# Antibody Fv variants against a Solanaceae cystatin domain-containing protein

A cysteine on a helix, resting against the antibody's light chain, is the most distinctive residue of this site. The target is a cystatin domain-containing protein from Solanaceae, possibly a single domain of it, and the binder is an Fv. Every structure and outcome here is computed, with no binding measurements behind it.

Target sequence: MSDINPFSPEKKPNSAEEQSLWNRHLPRKYLKGEVMWNDDDFMPKDAKKEYIDVFRASYVLYFRQICESDGFDVDIYPGDAKAAIYTPYLEFEKEADMLMELSKHAIDDYNNVETNVHKYKVSSIEKVNYISTESCREYFITIKVDNLTLRTPLQTFQIHAYKGPHGENVVVLCRRKT

Starting Fv: VH: QVQLQESGPGLVKPSETLSLTCTVSGFPLSDYLWHWVRQAPGKGLEWLGVIGVSSPPRYNTPFTSRLTISVDTSKNQFSLKLSSVTAADTAVYYCARSGTTSIDHWGQGTLVTVSS VL: EIVLTQSPDFQSVTPKEKVTITCRASQSVLIFLHWYQQKPDQSPKLLIKHASHLLSGIPSRFSGSGSGTDFTLTINSLEAEDAATYYCQQYNMGLWTFGQGTKLEIK

In silico complex, binder last:
């Protein structure tokens, strides 16, 4: 797929819960008056105002997923807007060397823990989300690893990391996904 | 079920080292971040620092010269040592767990008094 | 260094009133602002993640809003059990910081 939006408008809900959320507007607490967010915070660039209720509805799924996955999963992305802080990095291959360096650093540190009886090798980067601060991007990297100890099928790790102001690798969290 | 439990001496003399251990159950240490937070009597929460099993500790700036946080994965424990204590270090000390940005589990807390 | 300033420090409140607590950050923390409740002699309890996401099991009378530097915790119809101290907490670049706290007491 060369399309710019990985969350196609034709994507259908996969569960009864998703179906219910797809058919609802955003919770009333995000409306003007009681929420610091305004309609412009929910509008992706170049979006028409007539679609605001559709975008508000998609934010329910988006915020739930961000909170439940600690920023690692974005299956529903409402678009490039102020409220969509966690951004899927579709072109992450443009920074593949840097992202791989962060991932290998995290896995090397994980392997060096005495009680981790399994040793892992980074196989590939599956997906990347990021947030942009004034100072830097912080990355939420999902990777596939080989379990070198058991030689079993690929496993998944989640890495929250960034490049520090002097180019150092900073790993906030490295965990197995179960 | 008790998931995080602080332990250590409740009384420490001035100029000595305050030492605490948090025993973790029900969670693998390697999958989370582990924090120490304290609260002086009648005061607010003060973040001290954090450690990951596979990442070096990070400390709140005022404590960088006195604070050591370490992990013992074989015992499923992480520890705090605060050197050169004074009466100002009297507080309830909490161990806690986080994912990426929020602290979602807290120990019961243990009072440590610094007194002669 | 990011400083979180809460307002008010203390508030005496009547049951069923709407209560608003604010948290202001000295620089933008985006949505990495979380709210905790601490009842007397208890450990803190996470109420709200990412400024506005209410955790499972937390009563719907609690809500949060804001982004950047200005954040609000609201209790729409205060109950006696809500008497507690409330803290905001931020994350930025590997550091965690708490606000000074807001104590609510029942009149």
């Amino acid at each position: 797929m060369s399309d710019i939006n990985p969350f196609s408008p034709e994507k259908k809900p996969n569960s009864a819960e998703e179906q219910s959320l797809w058919n609802r507007h955003l919770p009333r607490k995000y409306l003007k008056g009681e929420v610091m967010w305004n309609d412009d915070d929910f509008m992706p660039k170049d979006a028409k105002k007539e679609y605001i209720d559709v975008f508000r509805a998609s934010y329910v799924l988006y915020f739930r997923q961000i909170c439940e996955s600690d920023g690692f999963d974005v299956d529903i992305y409402p678009g490039d807007a102020k409220a969509a802080i966690y951004t899927p990095y579709l072109e992450f291959e443009k920074e593949a060397d840097m992202l791989m360096e962060l991932s290998k650093h995290a896995i090397d540190d994980y392997n060096n823990v005495e009680t981790n009886v399994h040793k892992y090798k980074v196989s590939s980067i599956e997906k990347v989300n990021y947030i942009s601060t004034e100072s830097c991007r912080e990355y939420f990297i999902t990777i596939k690893v080989d379990n070198l100890t058991l030689r079993t099928p690929l496993q998944t790790f989640q890495i929250h990391a960034y490049k520090g102001p002097h180019g150092e690798n900073v790993v906030v969290l490295c965990r197995r996904k179960t | 079920q008790v998931q995080l439990q602080e332990s250590g001496p409740g009384l420490v003399k001035p100029s000595e080292t305050l030492s605490l251990t948090c025993t973790v159950s029900g969670f693998p240490l390697s999958d989370y971040l582990w924090h120490w937070v304290r609260q002086a009597p009648g005061k607010g929460l003060e973040w001290l620092g954090v450690i990951g099993v596979s990442s070096p500790p990070r400390y709140n700036t005022p404590f960088t010269s006195r604070l050591t946080i370490s992990v013992d994965t074989s015992k499923n424990q992480f520890s705090l040592k605060l050197s050169s204590v004074t009466a100002a270090d009297t507080a309830v000390y909490y161990c806690a767990r986080s994912g990426t940005t929020s602290i979602d589990h807290w120990g019961q807390g243990t009072l440590v008094t610094v007194s002669s | 260094e990011i400083v979180l300033t809460q307002s008010p420090d203390f508030q005496s409140v009547t049951p069923k009133e709407k209560v608003t607590i604010t948290c202001r950050a000295s620089q933008s923390v985006l949505i990495f602002l979380h709210w905790y409740q601490q009842k007397p002699d208890q450990s803190p309890k996470l109420l709200i993640k990412h400024a506005s996401h209410l955790l499972s099991g937390i009563p719907s009378r609690f809500s949060g809003s804001g982004s950047g530097t200005d954040f609000t915790l609201t209790i729409n119809s205060l109950e006696a059990e809500d008497a507690a101290t409330y803290y905001c907490q931020q994350y930025n670049m590997g550091l965690w910081t708490f606000g000074q706290g807001t104590k609510l007491e029942i009149k």

Binder residues are marked HC (heavy chain) or LC (light chain), and unmarked residues belong to the target. Numbering runs sequentially along each chain. Each trial mutates the reference, meaning the best design so far, and is compared with it.

## Trial 1: HC G52L

HC Gly52, in CDR-H2, has no steady contact with the target. With leucine here, the Fv is predicted to bind much more tightly and becomes the reference.

HC Leu52 takes over the contact with the strand residue Leu173 from HC Leu33, probably filling a hydrophobic gap. New hydrogen bonds may also contribute: HC Ser30 reaches Asn116, and HC Asp31 reaches Tyr110 and the Arg176 backbone.

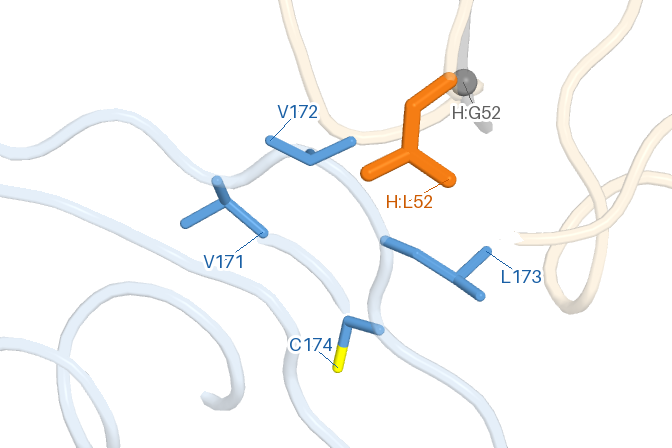
HC G52L beside Val172 and Leu173, with the old residue in gray, the new one in orange and target residues in blue. These views use one predicted model apiece and draw its polar contacts as dashes; the text follows the consensus of the predictions, so the two can differ.

## Trial 2: HC L33A

Alanine replaces HC Leu33, a CDR-H1 residue lying against Val172. The mutation is predicted to be neutral and is not kept.

Alanine only grazes Val172 and Leu173, but HC Leu52 and LC Tyr91 now meet Val172, which may compensate.

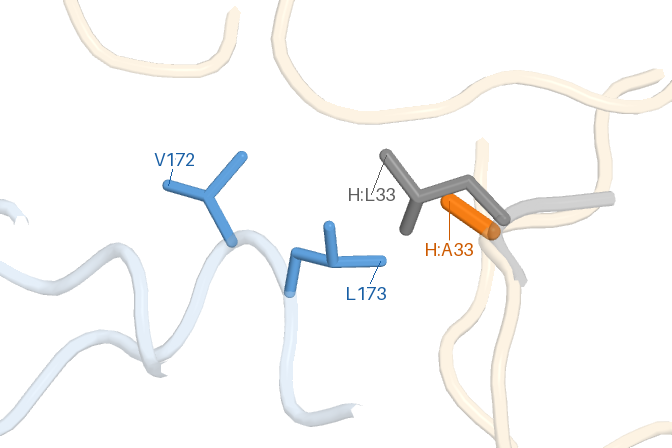
HC L33A next to Val172 and Leu173.

## Trial 3: LC L30S

LC Leu30 in CDR-L1, which rests on the loop residue Ile85, becomes serine. This variant comes out behind in the prediction, so leucine stays.

Serine hardly reaches Ile85, and the binding pose shifts. A small polar group is probably a poor partner for this aliphatic side chain.

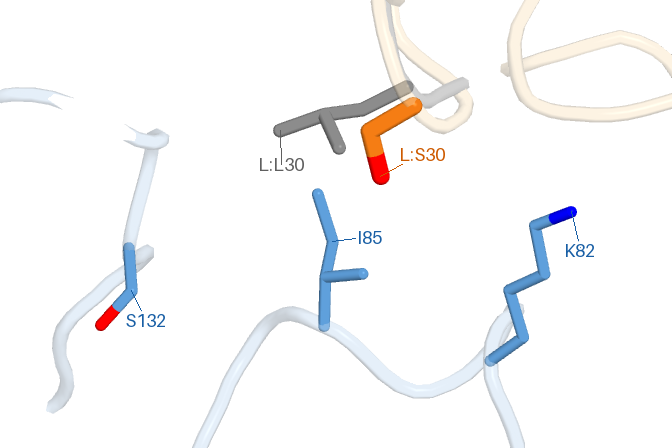
LC L30S with Lys82, Ile85 and Ser132.

## Trial 4: LC H53W

In CDR-L2, LC His53 touches Phe63 and Cys67, the helix cysteine. Tryptophan is predicted to be beneficial here and is carried forward.

The indole keeps both partners and adds Arg64. Its broader face likely covers more of the helix's nonpolar surface than the imidazole can.

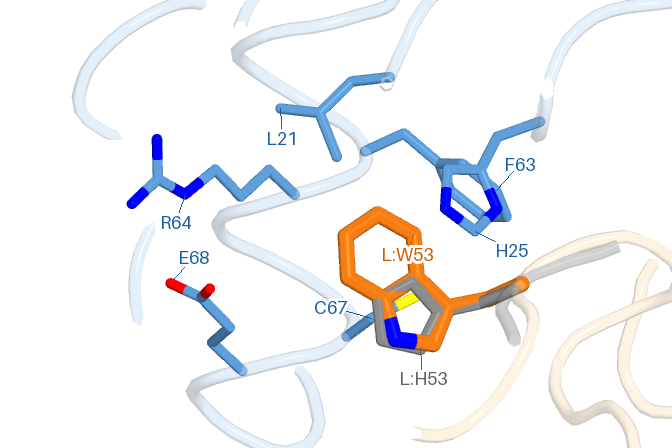
LC H53W beside Phe63, Arg64 and Cys67.

## Trial 5: HC L52T

Threonine takes the place of HC Leu52, the partner of Leu173. The resulting Fv is predicted to bind more weakly, and the reference stands.

Threonine loses Leu173 and merely brushes Val172, while the CDR-H1 hydrogen bonds to Asn116 and Tyr110 disappear. Together with the glycine comparison, this suggests that the position needs hydrophobic reach.

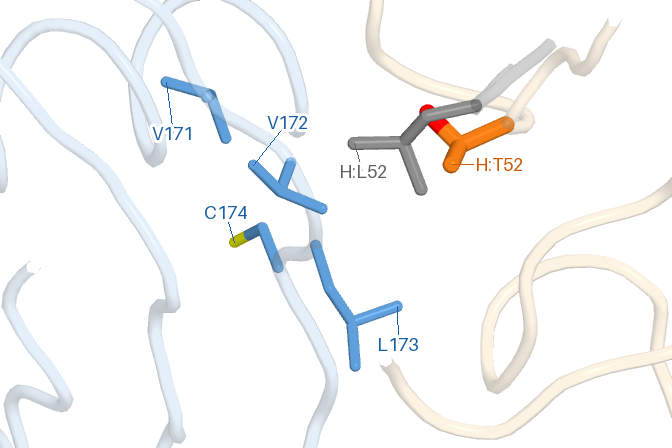
HC L52T along the stretch from Val171 to Cys174.

## Trial 6: HC D31W

HC Asp31 in CDR-H1 forms a salt bridge with Arg176, hydrogen-bonds to that residue's backbone and to Tyr110, and leans on Arg175. Changing it to tryptophan is predicted to be strongly deleterious, so aspartate remains.

The variant cannot be placed reliably on the target, leaving its contacts unknown. A bulky neutral ring presumably cannot replace a carboxylate in this basic, polar setting.

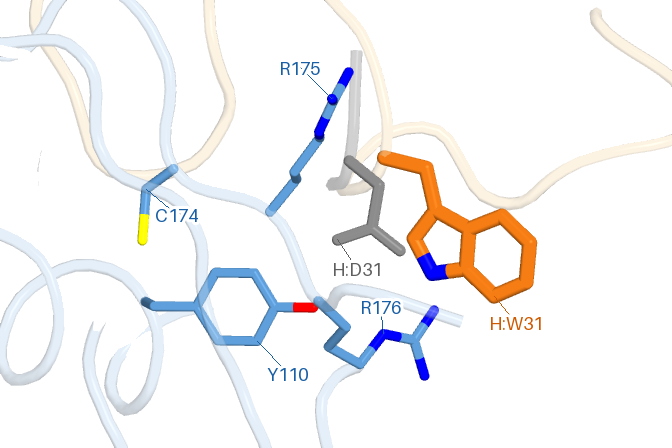
HC D31W laid onto the reference pose, near Tyr110, Arg175 and Arg176.

## Trial 7: LC W53V

LC Trp53, spanning Phe63, Arg64 and Cys67, is changed to valine. The prediction puts this variant far behind, and it is dropped.

Valine still touches Phe63 and Cys67 but misses Arg64, and LC His50 loses its contacts with Phe63 and Cys67. Hydrophobicity alone seems insufficient without a broad ring.

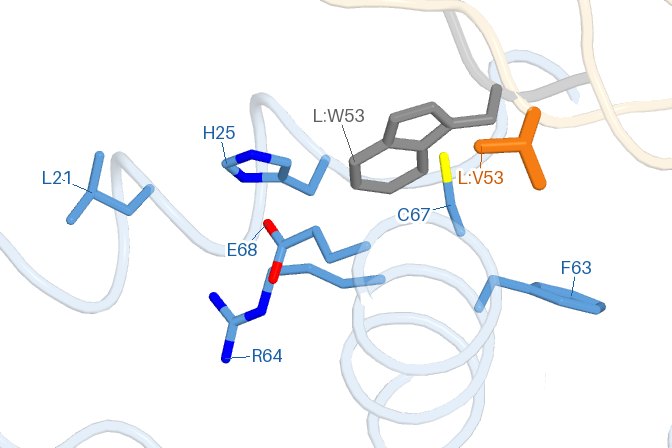
LC W53V facing Phe63, Arg64 and Cys67.

## Trial 8: HC S54W

HC Ser54 of CDR-H2 sits against the helix residue Asp109. The tryptophan variant is predicted to bind much more weakly and is set aside.

The ring adds Tyr110, Val113 and Cys174 as partners. However, HC Asp31 loses its hydrogen bond to the Arg176 backbone, and the LC Met93 backbone loses its bond to Glu138. Making room for the indole may disturb polar contacts worth more than the added packing.

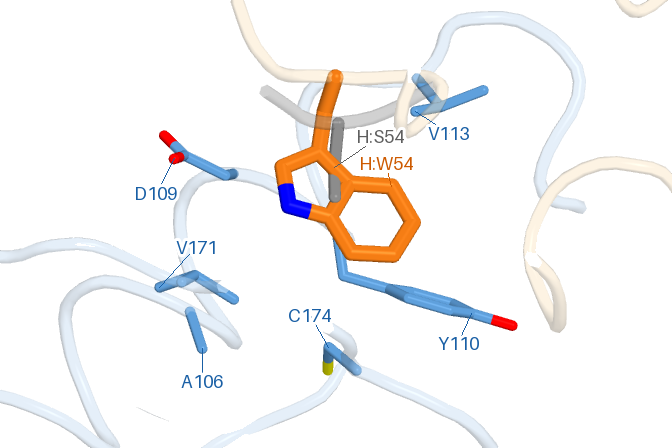
HC S54W among Asp109, Tyr110, Val113 and Cys174.

## Trial 9: LC F32L

Leucine replaces LC Phe32, which contacts Tyr86 and Ile131 from CDR-L1. It comes out ahead in the prediction and joins the reference.

LC Leu32 keeps Tyr86 and trades Ile131 for Ile85. Meanwhile LC Ile31 gains Phe63, LC His50 gains Tyr86 and HC Thr100 gains His160, so the smaller side chain may let the surrounding loops settle more closely.

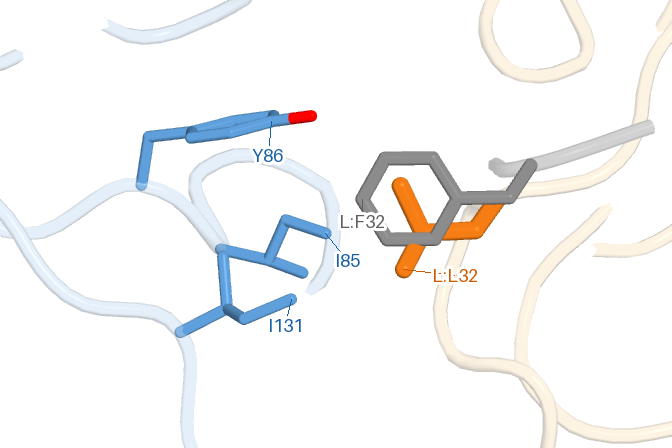
LC F32L with Ile85, Tyr86 and Ile131.

## Trial 10: HC R58Y

HC Arg58 in CDR-H2 hydrogen-bonds to Tyr162. Tyrosine in its place is predicted to be deleterious, and arginine is retained.

The new ring makes only glancing contact with Tyr162 and Val170. Losing arginine's long, flexible donor probably costs more than a new hydrogen bond from HC Thr100 to the Asp70 backbone returns.

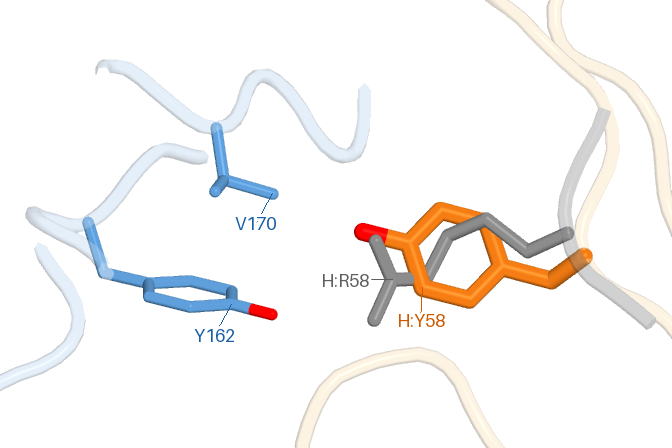
HC R58Y near Tyr162 and Val170.

## Trial 11: HC S55T

HC Ser55, a CDR-H2 residue that just skims Val171, becomes threonine. Predicted binding is essentially unchanged, so serine stays.

Threonine meets Asp109 and HC Thr73 picks up Val113, while HC Thr100 leaves His160. These small exchanges may cancel out.

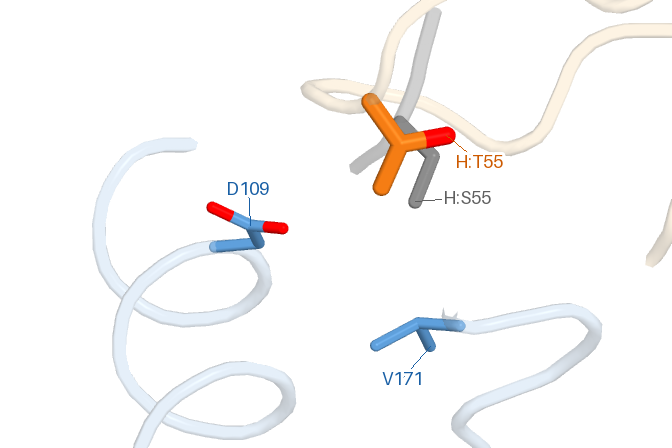
HC S55T with Asp109 and Val171.

## Trial 12: LC W53Y

In the current reference, LC Trp53 touches Phe7, Lys12 and Val60 as well as Phe63, Arg64 and Cys67. Tyrosine comes out level with it in the prediction, leaving the reference as it is.

The phenol holds on to Phe63, Arg64 and Cys67 and adds a hydrogen bond to Glu68. That bond may offset the narrower coverage, or the outer contacts may matter little.

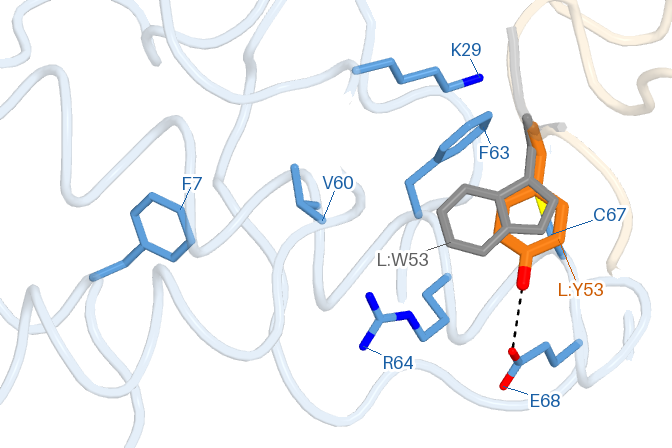
LC W53Y beside Phe63, Arg64, Cys67 and Glu68.

## Trial 13: LC G94D

Aspartate is introduced at LC Gly94, a CDR-L3 residue in faint contact with Tyr162. The variant is predicted to bind far more weakly and is discarded.

No dependable model of the complex emerges, so contacts cannot explain the result. The loop may need glycine's small size or flexibility, since the adjacent LC Met93 backbone bonds to Glu138 and Tyr162. Repulsion from Glu138 is another possibility.

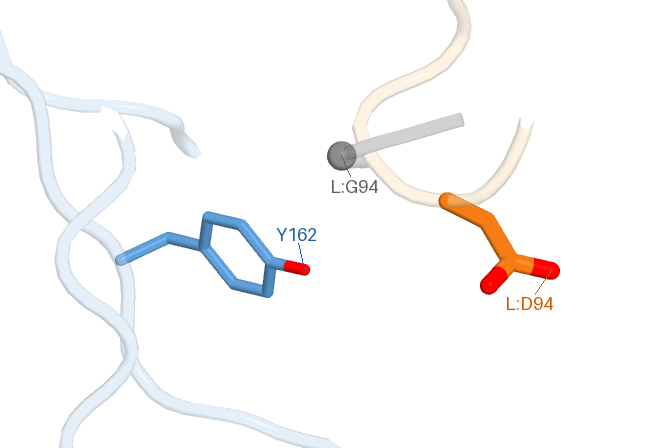
LC G94D laid onto the reference pose, with Tyr162.

## Trial 14: LC W53D

Aspartate replaces LC Trp53, which covers the helix from Val60 to Cys67 and extends to Phe7 and Lys12. The mutation is predicted to be highly deleterious, and tryptophan stays.

Of those partners only Cys67 remains, and LC His50 loses its own contact with that cysteine. A short, charged side chain likely pays a desolvation cost while covering little of this largely nonpolar patch.

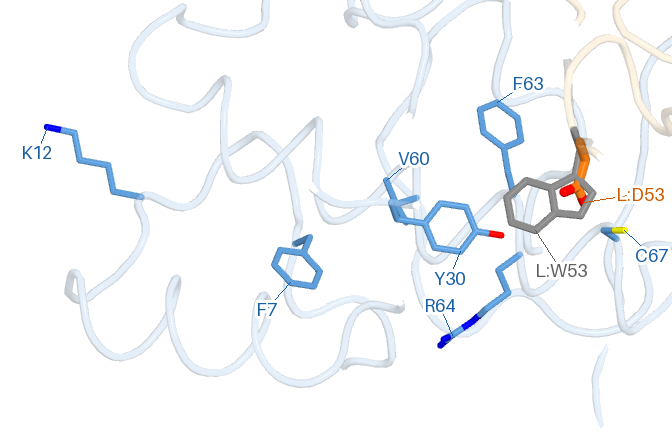
LC W53D with Phe7, Val60, Phe63, Arg64 and Cys67.

## Trial 15: LC L30W

LC Leu30, still resting on Ile85, is enlarged to tryptophan. The change is predicted to be neutral and is not adopted.

The indole reaches Lys82 and Thr133 in addition to Ile85, but LC Ile31 and LC Leu32 both lose Ile85. Read alongside the serine variant, this suggests that nonpolar contact helps here, while extra bulk mostly redistributes it.

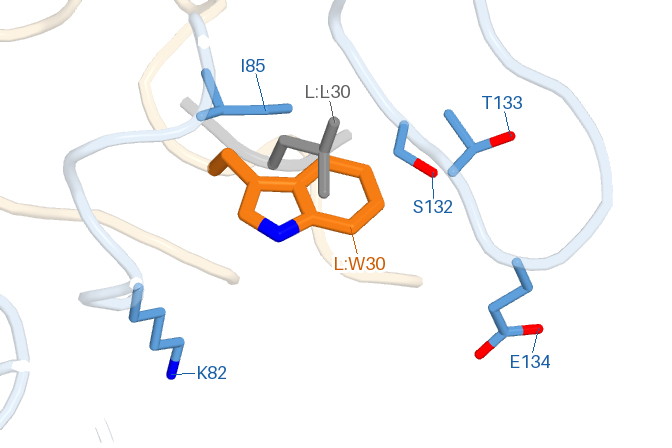
LC L30W next to Lys82, Ile85 and Thr133.

## The final design: HC G52L + LC H53W + LC F32L

The best design in the series combines these three mutations. It is predicted to bind much more tightly than the starting Fv, and its interface is modelled with confidence.

Final Fv: VH: QVQLQESGPGLVKPSETLSLTCTVSGFPLSDYLWHWVRQAPGKGLEWLGVILVSSPPRYNTPFTSRLTISVDTSKNQFSLKLSSVTAADTAVYYCARSGTTSIDHWGQGTLVTVSS VL: EIVLTQSPDFQSVTPKEKVTITCRASQSVLILLHWYQQKPDQSPKLLIKHASWLLSGIPSRFSGSGSGTDFTLTINSLEAEDAATYYCQQYNMGLWTFGQGTKLEIK

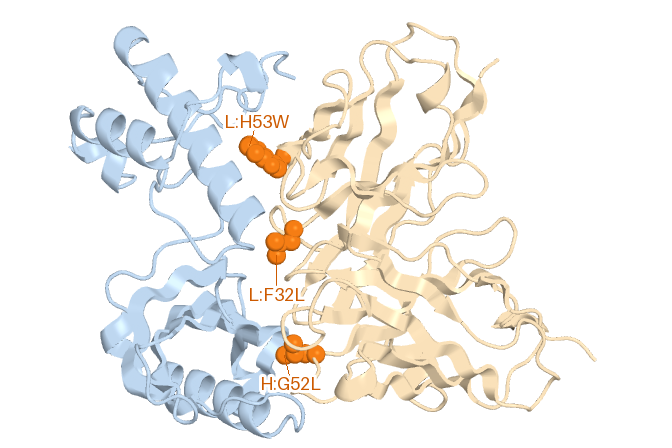
The whole final complex, with the target in pale blue, the binder in pale orange and the side chains from HC G52L + LC H53W + LC F32L as orange spheres.

## What this target wants from a binder

The predictions favor nonpolar side chains sized to each patch. Leu173 is best met by leucine at HC 52, and the helix around Phe63 and Cys67 by a large aromatic, tryptophan or tyrosine, at LC 53. The loop bearing Ile85 and Tyr86 prefers a hydrophobic residue at LC 30 and leucine over phenylalanine at LC 32.

They also favor keeping HC Asp31 opposite Arg176, HC Arg58 opposite Tyr162, and glycine at LC 94. The final model additionally pairs LC Lys49 with Asp70, and LC Tyr91 and the LC Met93 backbone with Glu138, although no trial mutates those positions.

Alanine at HC 33, threonine at HC 55 and tryptophan at LC 30 are tolerated without predicted gain. The computed results argue against tryptophan at HC 31 or HC 54, glycine or threonine at HC 52, tyrosine at HC 58, serine at LC 30, valine or aspartate at LC 53, and aspartate at LC 94. Added bulk appears most useful where it fills open space and leaves the existing hydrogen bonds intact.